# Nanobody edits against a Natrinema cupin barrel

This site on the Cupin 2 conserved barrel domain protein from Natrinema poses a problem of mixed chemistry. Acidic side chains and arginines lie among prolines, alanines, a valine and a tyrosine, so a binder has to cover nonpolar surface while leaving charged groups a partner or access to water. All structures and binding changes described here are computed, not measured.

Target sequence: MTEPLLRRGADLEYETVDAADGLEKAVLLNDDHGAPTFAIRRFVLEPGAEVPKHTNDVEHEQYVLAGEYTVGLEDEEYEVEAGDSLLIPAGTVHWYRNESDRPGAFICAVPNGDDEIELLE

Starting nanobody: QVQLAESGGGLVQPGGSLRLSCSASGGIDIIVYSGWYRQAPGKQRELVASIFEFSGVRTNYADSVKGRFTISRDNVEKRVYLEMNNLKPEDTAVYYCNAFDFAASYWGQGTQVTVSS

The two are predicted to dock like this:
Amino acid sequence: MTEPLLRRGADLEYETVDAADGLEKAVLLNDDHGAPTFAIRRFVLEPGAEVPKHTNDVEHEQYVLAGEYTVGLEDEEYEVEAGDSLLIPAGTVHWYRNESDRPGAFICAVPNGDDEIELLE
Amino acid sequence: QVQLAESGGGLVQPGGSLRLSCSASGGIDIIVYSGWYRQAPGKQRELVASIFEFSGVRTNYADSVKGRFTISRDNVEKRVYLEMNNLKPEDTAVYYCNAFDFAASYWGQGTQVTVSS
């Protein structure tokens, strides 16, 4: 039986994502914390960050926390800003680029399990 | 309410040095990105140096200041510094402190640096 949990923002640890340049990831809550269904992660796009075209085996739901950056979804490009939300279905080709001199950041929810990145290049 | 305050600006001769300091107040316990920007008259604001710590400490510098300026951070005192050495007339500008806490980007009021003989 899982107990309620509060994690403080100051205790979060970031790791670089090997598939991208300038992408940092912190897991906020996942099954290691007792969440049974999905995980919530926080990502930072450093200034100049590039996340190449890829797909994932699972859907991603995202909320933009800060900054402005470009998101590619299939054949369309979107400029996003704080307050925007994204749905990225499993298998959707997507990429990110932060061409600004400020960080971008977003929350990402995914189902528990493998979140494998399939690079297209 | 987060507030940033710069200090350490002033008038200095070419070749001189200054140390800028930026202090933060109002409950910013998780500032993970800080930067110094500058704006000269008639020019756009430009990044001078940034320091951030997500998976490790990283710094970036504008090409025009590499080797002369050093950004550093005191996490205990919640301060960010810009050490400016071998100052040149083209470094004359208002220098602004910037910080980011995932909720917003914050700016100070600016401090004037003037390099003149």

Numbering is sequential along each chain, not by an antibody scheme, and residues belong to the binder unless marked as the target's. Initially, Phe54 and Phe102 flank target Tyr14 and Val44, Tyr33 and Phe100 meet target Pro103, and Arg58 pairs with target Glu46. This design is the first baseline, and each variant is built on and compared with the current baseline.

## Phe52Leu/Phe102Glu

Phe52Leu/Phe102Glu is predicted to bind more weakly. In the baseline, Phe52 in CDR2 rests against target Glu46, while Phe102 in CDR3 covers target Tyr14, Arg42, Val44 and Ala105. The variant cannot be placed reliably. Burying a carboxylate on this largely nonpolar patch may be costly, although either edit could be responsible.

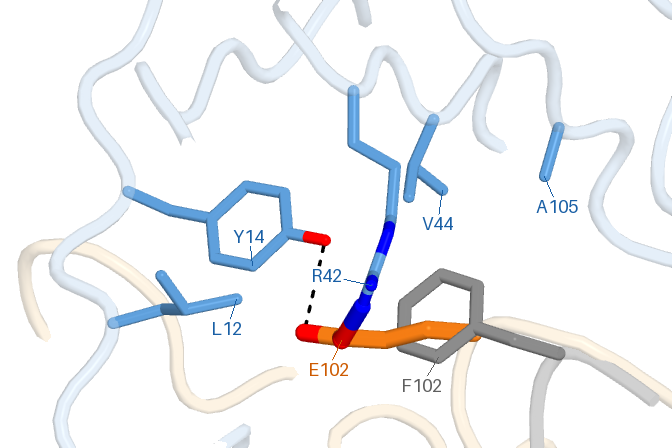
Phe102Glu beside target Tyr14, Arg42 and Val44, with the old side chain gray, the new one orange and target residues blue. Dashes in these pictures mark polar contacts in a single prediction; a bond that most other predictions lack is treated as absent in the text.

## Tyr33Trp/Ser105Tyr

Predicted affinity rises with Tyr33Trp/Ser105Tyr, which becomes the baseline. Trp33 in CDR1 stays against target Pro47 and Pro103 but gives up a hydrogen bond to the target Asp101 backbone. In CDR3, where Ser105 has no lasting contact, Tyr105 lies against target Ala66, Gly67 and Arg102 and hydrogen-bonds to the backbone of target Gly67 and Pro103. This new anchor plausibly helps, though its effect is not isolated.

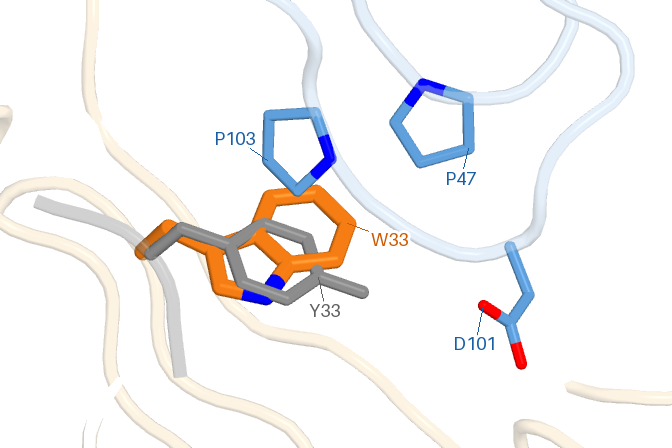
Tyr33Trp with target Pro47, Asp101 and Pro103.

## Phe54Ile/Phe100Ser/Phe102Leu/Tyr105Phe

The Phe54Ile/Phe100Ser/Phe102Leu/Tyr105Phe variant has lower predicted affinity. Ile54 no longer reaches target Val44, Ser100 loses target Ala66 and Pro103, and Leu102 keeps only target Val44. Phe105 still packs but, lacking the hydroxyl, forms no hydrogen bonds to the target backbone. Any of these losses could contribute.

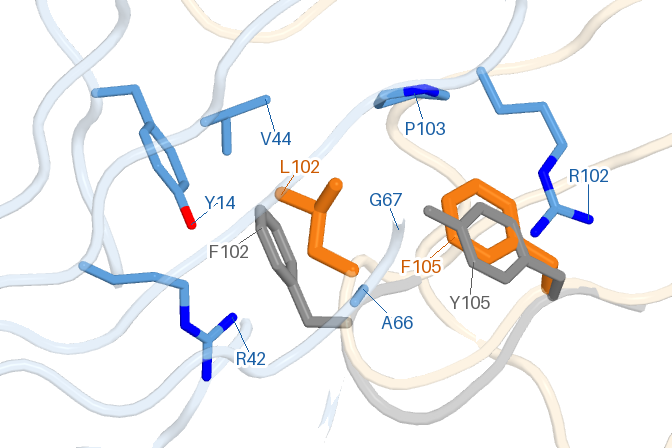
Phe102Leu and Tyr105Phe with target Tyr14, Val44, Gly67 and Pro103.

## Phe54Trp/Tyr105Leu

Phe54Trp/Tyr105Leu is predicted to impair binding. The larger Trp54 in CDR2 leaves target Glu24 and Val44 for target Ala10, Leu12 and Glu13, while staying on target Tyr14. Leu105 still touches target Arg102 and Pro103 but lacks the tyrosine's hydrogen bonds. A new bond from Trp54 to the target Leu12 backbone apparently does not compensate.

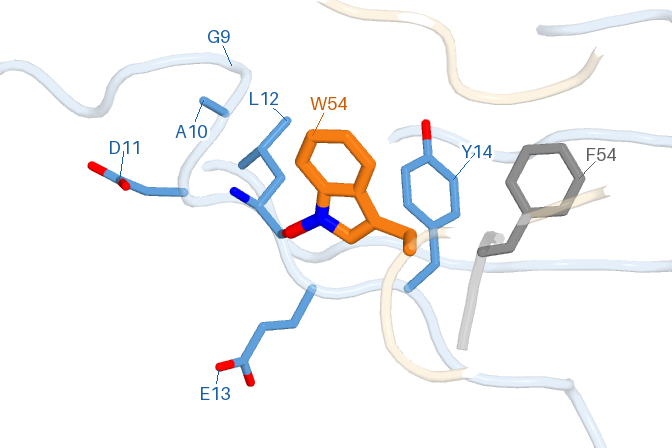
Phe54Trp near target Ala10, Leu12, Glu13 and Tyr14, with the old binder laid onto the new pose.

## Phe102Leu/Tyr105Leu

With Phe102Leu/Tyr105Leu, predicted affinity falls. Leu102 retains target Tyr14 and Arg42 but loses target Val44 and Ala105, and Leu105 again forfeits the backbone hydrogen bonds. Ser55 also loses its bond to target Glu24. Hydrophobic character alone seems insufficient to replace this pair of rings.

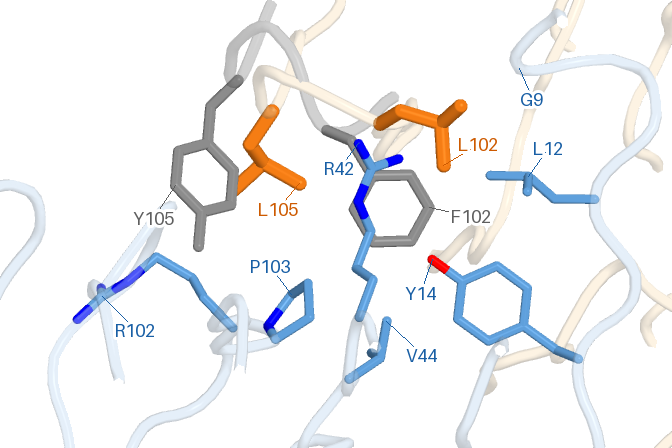
Phe102Leu and Tyr105Leu with target Tyr14, Arg42, Arg102 and Pro103.

## Phe54Asn

Phe54Asn is predicted to bind more tightly and is carried forward. The phenyl ring lies against target Tyr14, Glu24 and Val44, whereas asparagine only grazes target Leu12 and Tyr14. Elsewhere, Ile30 gains target Gly9, Trp33 gains target Glu46, and Phe52 gains target Tyr14. A small polar residue may suit the surroundings of target Glu24 better and let neighboring side chains settle.

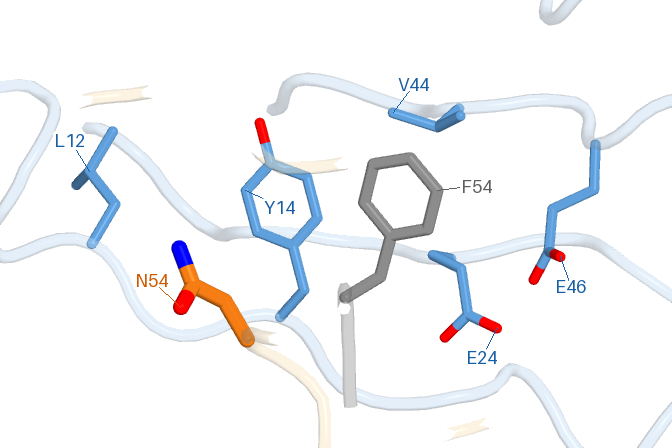
Phe54Asn with target Leu12, Tyr14, Glu24 and Val44.

## Ser55Ile

Ser55Ile lowers predicted affinity. Serine at this CDR2 position only brushes target Tyr14, while isoleucine sits against target Tyr14, Glu15, Thr16 and Glu24. However, Trp33 trades target Glu46 and Pro47 for target Arg102, and Ile30 loses target Gly9. The added bulk may shift the binder, and it puts a nonpolar group beside carboxylates.

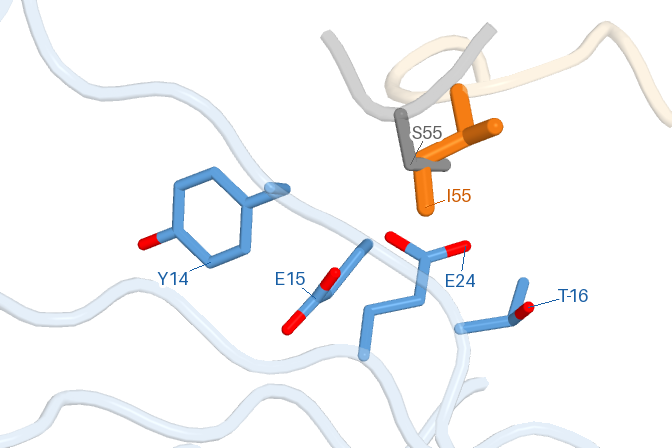
Ser55Ile with target Tyr14, Glu15, Thr16 and Glu24.

## Arg58Leu/Phe100Thr

The Arg58Leu/Phe100Thr variant is predicted to bind more weakly. Arg58 in CDR2 forms salt bridges with target Asp21, Glu24 and Glu46, whereas neutral leucine merely skims target Thr16. Phe100 in CDR3 covers target Ala66, Pro103 and Ala105, while threonine scarcely reaches the proline. Lost charge pairing and lost packing may both matter.

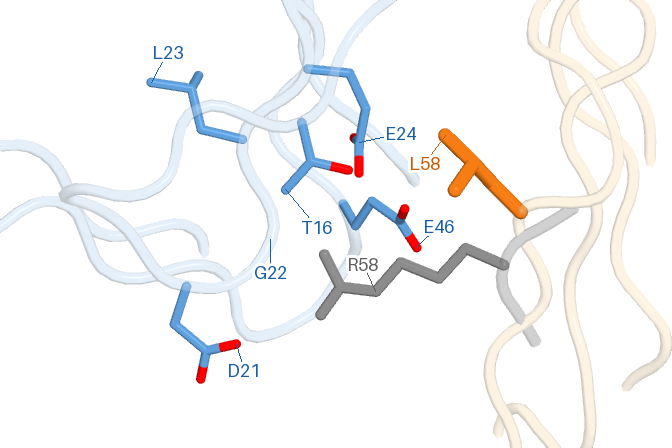
Arg58Leu with target Thr16, Asp21, Glu24 and Glu46.

## Ser55Ile/Phe102Ala

Predicted affinity is lower for Ser55Ile/Phe102Ala. Ile55 again lies along target Tyr14, Glu15, Thr16 and Glu24, with the same losses at Ile30 and Trp33. Ala102 makes only faint contact with the patch that phenylalanine covers. Because Ser55Ile is unfavorable alone, the alanine's own effect is unclear.

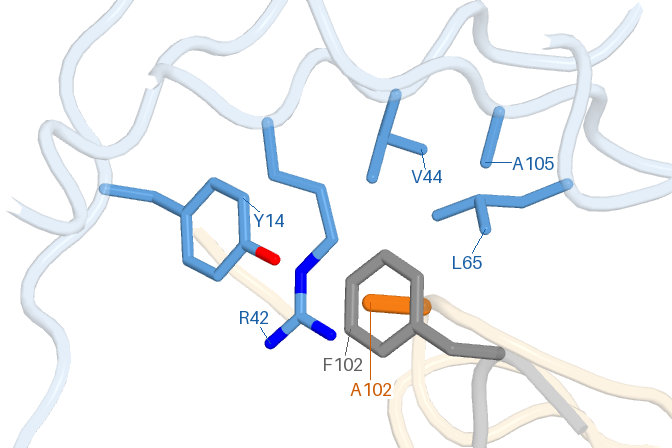
Phe102Ala with target Tyr14, Arg42, Val44 and Leu65.

## Phe100Asp/Phe102Leu

Phe100Asp/Phe102Leu is predicted to impair binding severely. The edits remove neighboring CDR3 rings that together span the target from Tyr14 and Val44 to Ala66 and Pro103, and no dependable bound arrangement emerges. One likely cost is the charge of Asp100 facing target alanines and proline, which offer no countercharge.

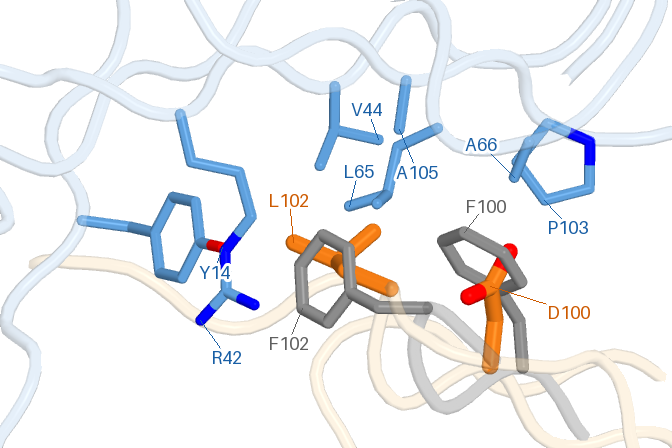
Phe100Asp and Phe102Leu with target Tyr14, Val44, Ala66 and Pro103.

## Phe102Thr/Ala104Phe

Phe102Thr/Ala104Phe is predicted to improve binding, and both edits enter the baseline. Thr102 exchanges the ring's broad coverage for packing and a hydrogen bond with target Arg42, while Val32 now reaches target Tyr14. Position 104 has no persistent target contact before or after. The new contacts may offset the lost ring, or Phe104 may influence the shape of CDR3.

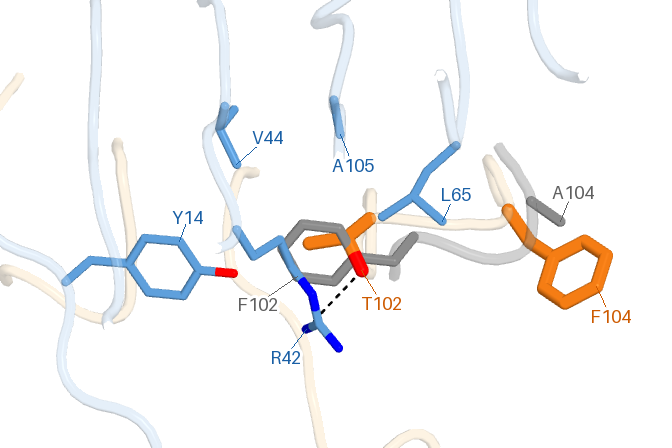
Phe102Thr and Ala104Phe with target Tyr14, Arg42, Val44 and Leu65.

## Val57Asp/Ala103Val

Val57Asp/Ala103Val has higher predicted affinity and becomes the baseline. Position 57 in CDR2 makes no sustained contact in either form, and position 103 in CDR3 only grazes target Leu65 and Ala66 in both. The contacts do not explain the gain.

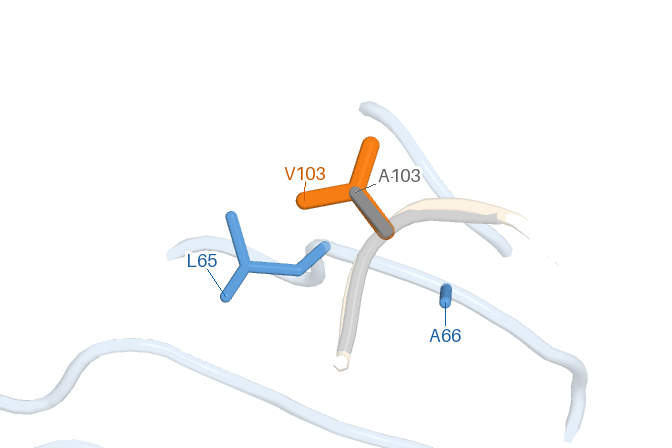
Ala103Val with target Leu65 and Ala66.

## Ser50Asn/Asn54Gly/Phe100Tyr/Tyr105Trp

With Ser50Asn/Asn54Gly/Phe100Tyr/Tyr105Trp, predicted affinity falls sharply. In the baseline, Ser50 lightly touches target Glu46, and Asn54 now meets target Tyr14 and hydrogen-bonds to target Glu24. Glycine removes that amide, Tyr100 adds a hydroxyl at a nonpolar contact, and Trp105 lacks the hydroxyl suited to the target backbone. The variant's placement is uncertain, so these remain only possible causes.

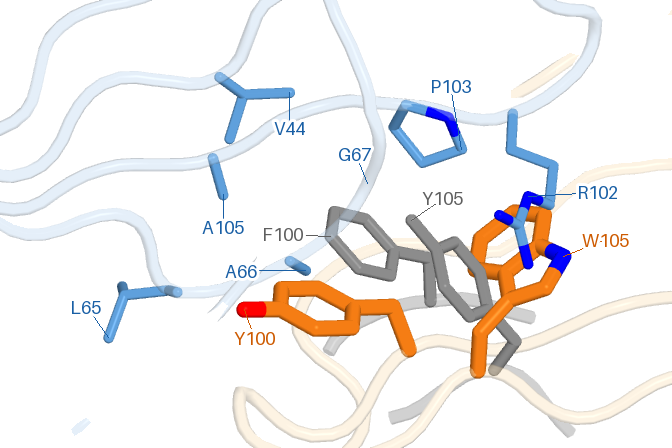
Phe100Tyr and Tyr105Trp with target Ala66, Gly67, Arg102 and Pro103.

## Trp33Asn/Phe100Glu

Trp33Asn/Phe100Glu is predicted to bind far more weakly. Trp33 and Phe100 share target Pro103, with the former also covering target Glu46 and Pro47 and the latter target Ala66 and Ala105. The modelled complex is too uncertain to show new contacts, but an amide and a carboxylate probably cannot replace this nonpolar packing.

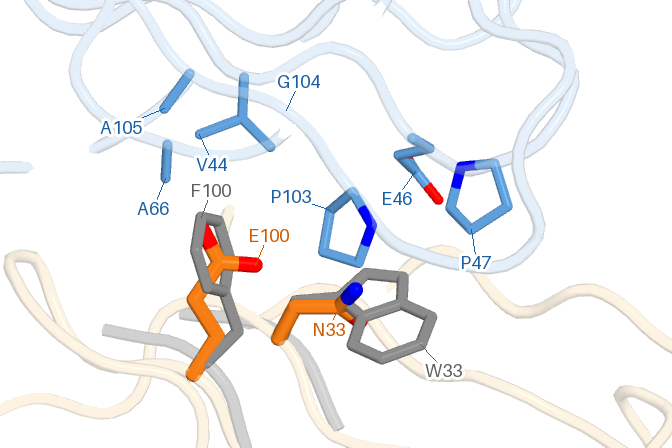
Trp33Asn and Phe100Glu near target Pro47, Ala66 and Pro103, with the variant laid onto the earlier design's pose.

## Phe52Asn/Thr102Tyr

Predicted affinity is much lower with Phe52Asn/Thr102Tyr. Phe52 spans target Tyr14, Glu24, Val44 and Glu46, whereas Asn52 hydrogen-bonds to the glutamates and leaves the rest. Tyr102 extends beyond target Arg42 to target Val44 and Tyr14, hydrogen-bonding to the latter, which Val32 no longer touches. The new bonds may not repay the loss of Phe52's packing, though Tyr102 could also be disruptive.

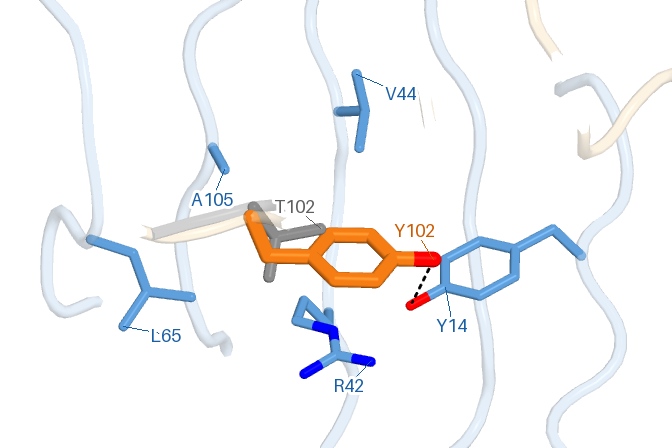
Thr102Tyr with target Tyr14, Arg42 and Val44.

## Ile28Thr/Asp29Glu/Ile30Val/Ser34Asp

Ile28Thr/Asp29Glu/Ile30Val/Ser34Asp raises predicted affinity, and all these CDR1 edits are kept. Val30 rests on target Gly9 and Ala10 in a helix, just as isoleucine does, and the other edited positions have no stable target contact before or after. Asn54 gains a hydrogen bond to target Thr16, suggesting an indirect effect that cannot be assigned to one edit.

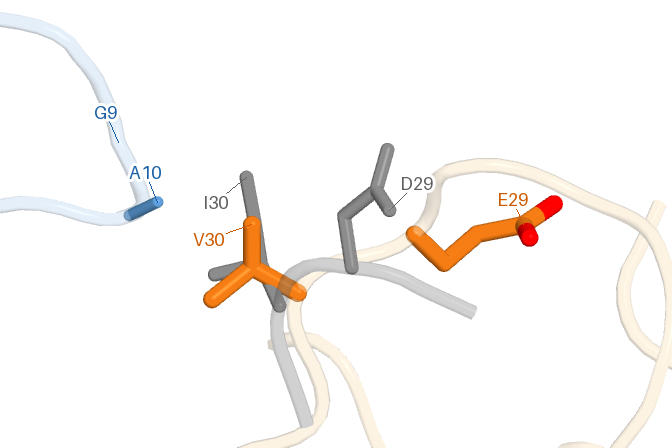
Asp29Glu and Ile30Val with target Gly9 and Ala10.

## Phe52Met

Phe52Met leaves predicted affinity about the same and is not carried forward. Methionine contacts target Tyr14, Glu24, Val44 and Glu46, as phenylalanine does. A long, flexible nonpolar side chain appears able to stand in for the ring.

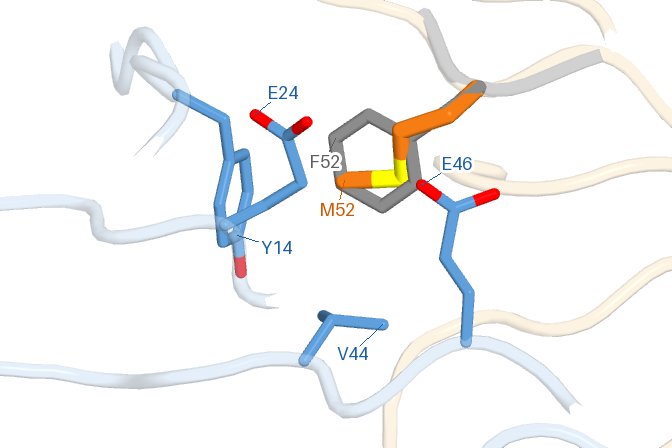
Phe52Met with target Tyr14, Glu24, Val44 and Glu46.

## The final design and what the target favors

The best design overall carries Ile28Thr/Asp29Glu/Ile30Val/Tyr33Trp/Ser34Asp in CDR1, Phe54Asn/Val57Asp in CDR2 and Phe102Thr/Ala103Val/Ala104Phe/Ser105Tyr in CDR3. It is predicted to bind far more tightly than the start, with a confidently modelled interface.

Final nanobody: QVQLAESGGGLVQPGGSLRLSCSASGGTEVIVWDGWYRQAPGKQRELVASIFENSGDRTNYADSVKGRFTISRDNVEKRVYLEMNNLKPEDTAVYYCNAFDTVFYYWGQGTQVTVSS

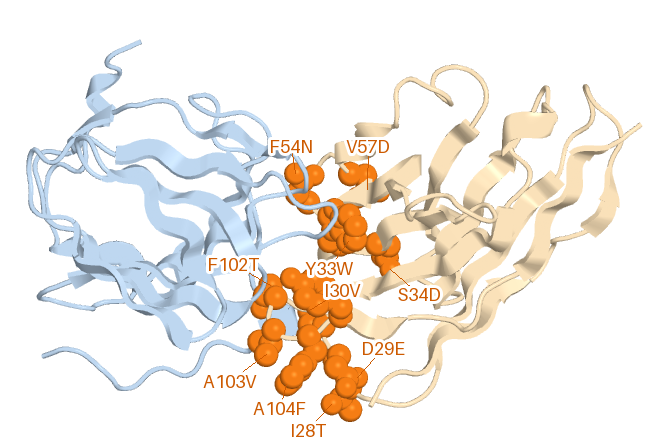
The final complex, with the target pale blue, the binder pale orange and side chains that differ from the start as orange spheres.

The predictions favor aromatic side chains around target Pro103: Trp33, Phe100 and Tyr105, the last also hydrogen-bonding to the target backbone. Every variant replacing one of these fares worse, although always alongside other edits. Position 52 suits phenylalanine or methionine reaching target Tyr14 and Val44, while Val30 and Val32 add smaller nonpolar contacts. Position 102 needs no ring, since threonine against target Arg42 serves, at least together with Phe104.

Toward the target's acidic residues, the predictions favor polar or positive partners. Asn54 bonds to target Thr16 and Glu24, and Arg58 pairs with target Asp21 and Glu46. From the framework, Tyr37 and Arg45 engage target Asp101, and Asn60 bonds to target Glu46.

The predictions argue against bulky nonpolar residues at 54 and 55. With less certainty, because the edits come in combination, they also disfavor polar or acidic residues at 100, asparagine at 33 or 52, and loss of the Arg58 charge or the Tyr105 hydroxyl.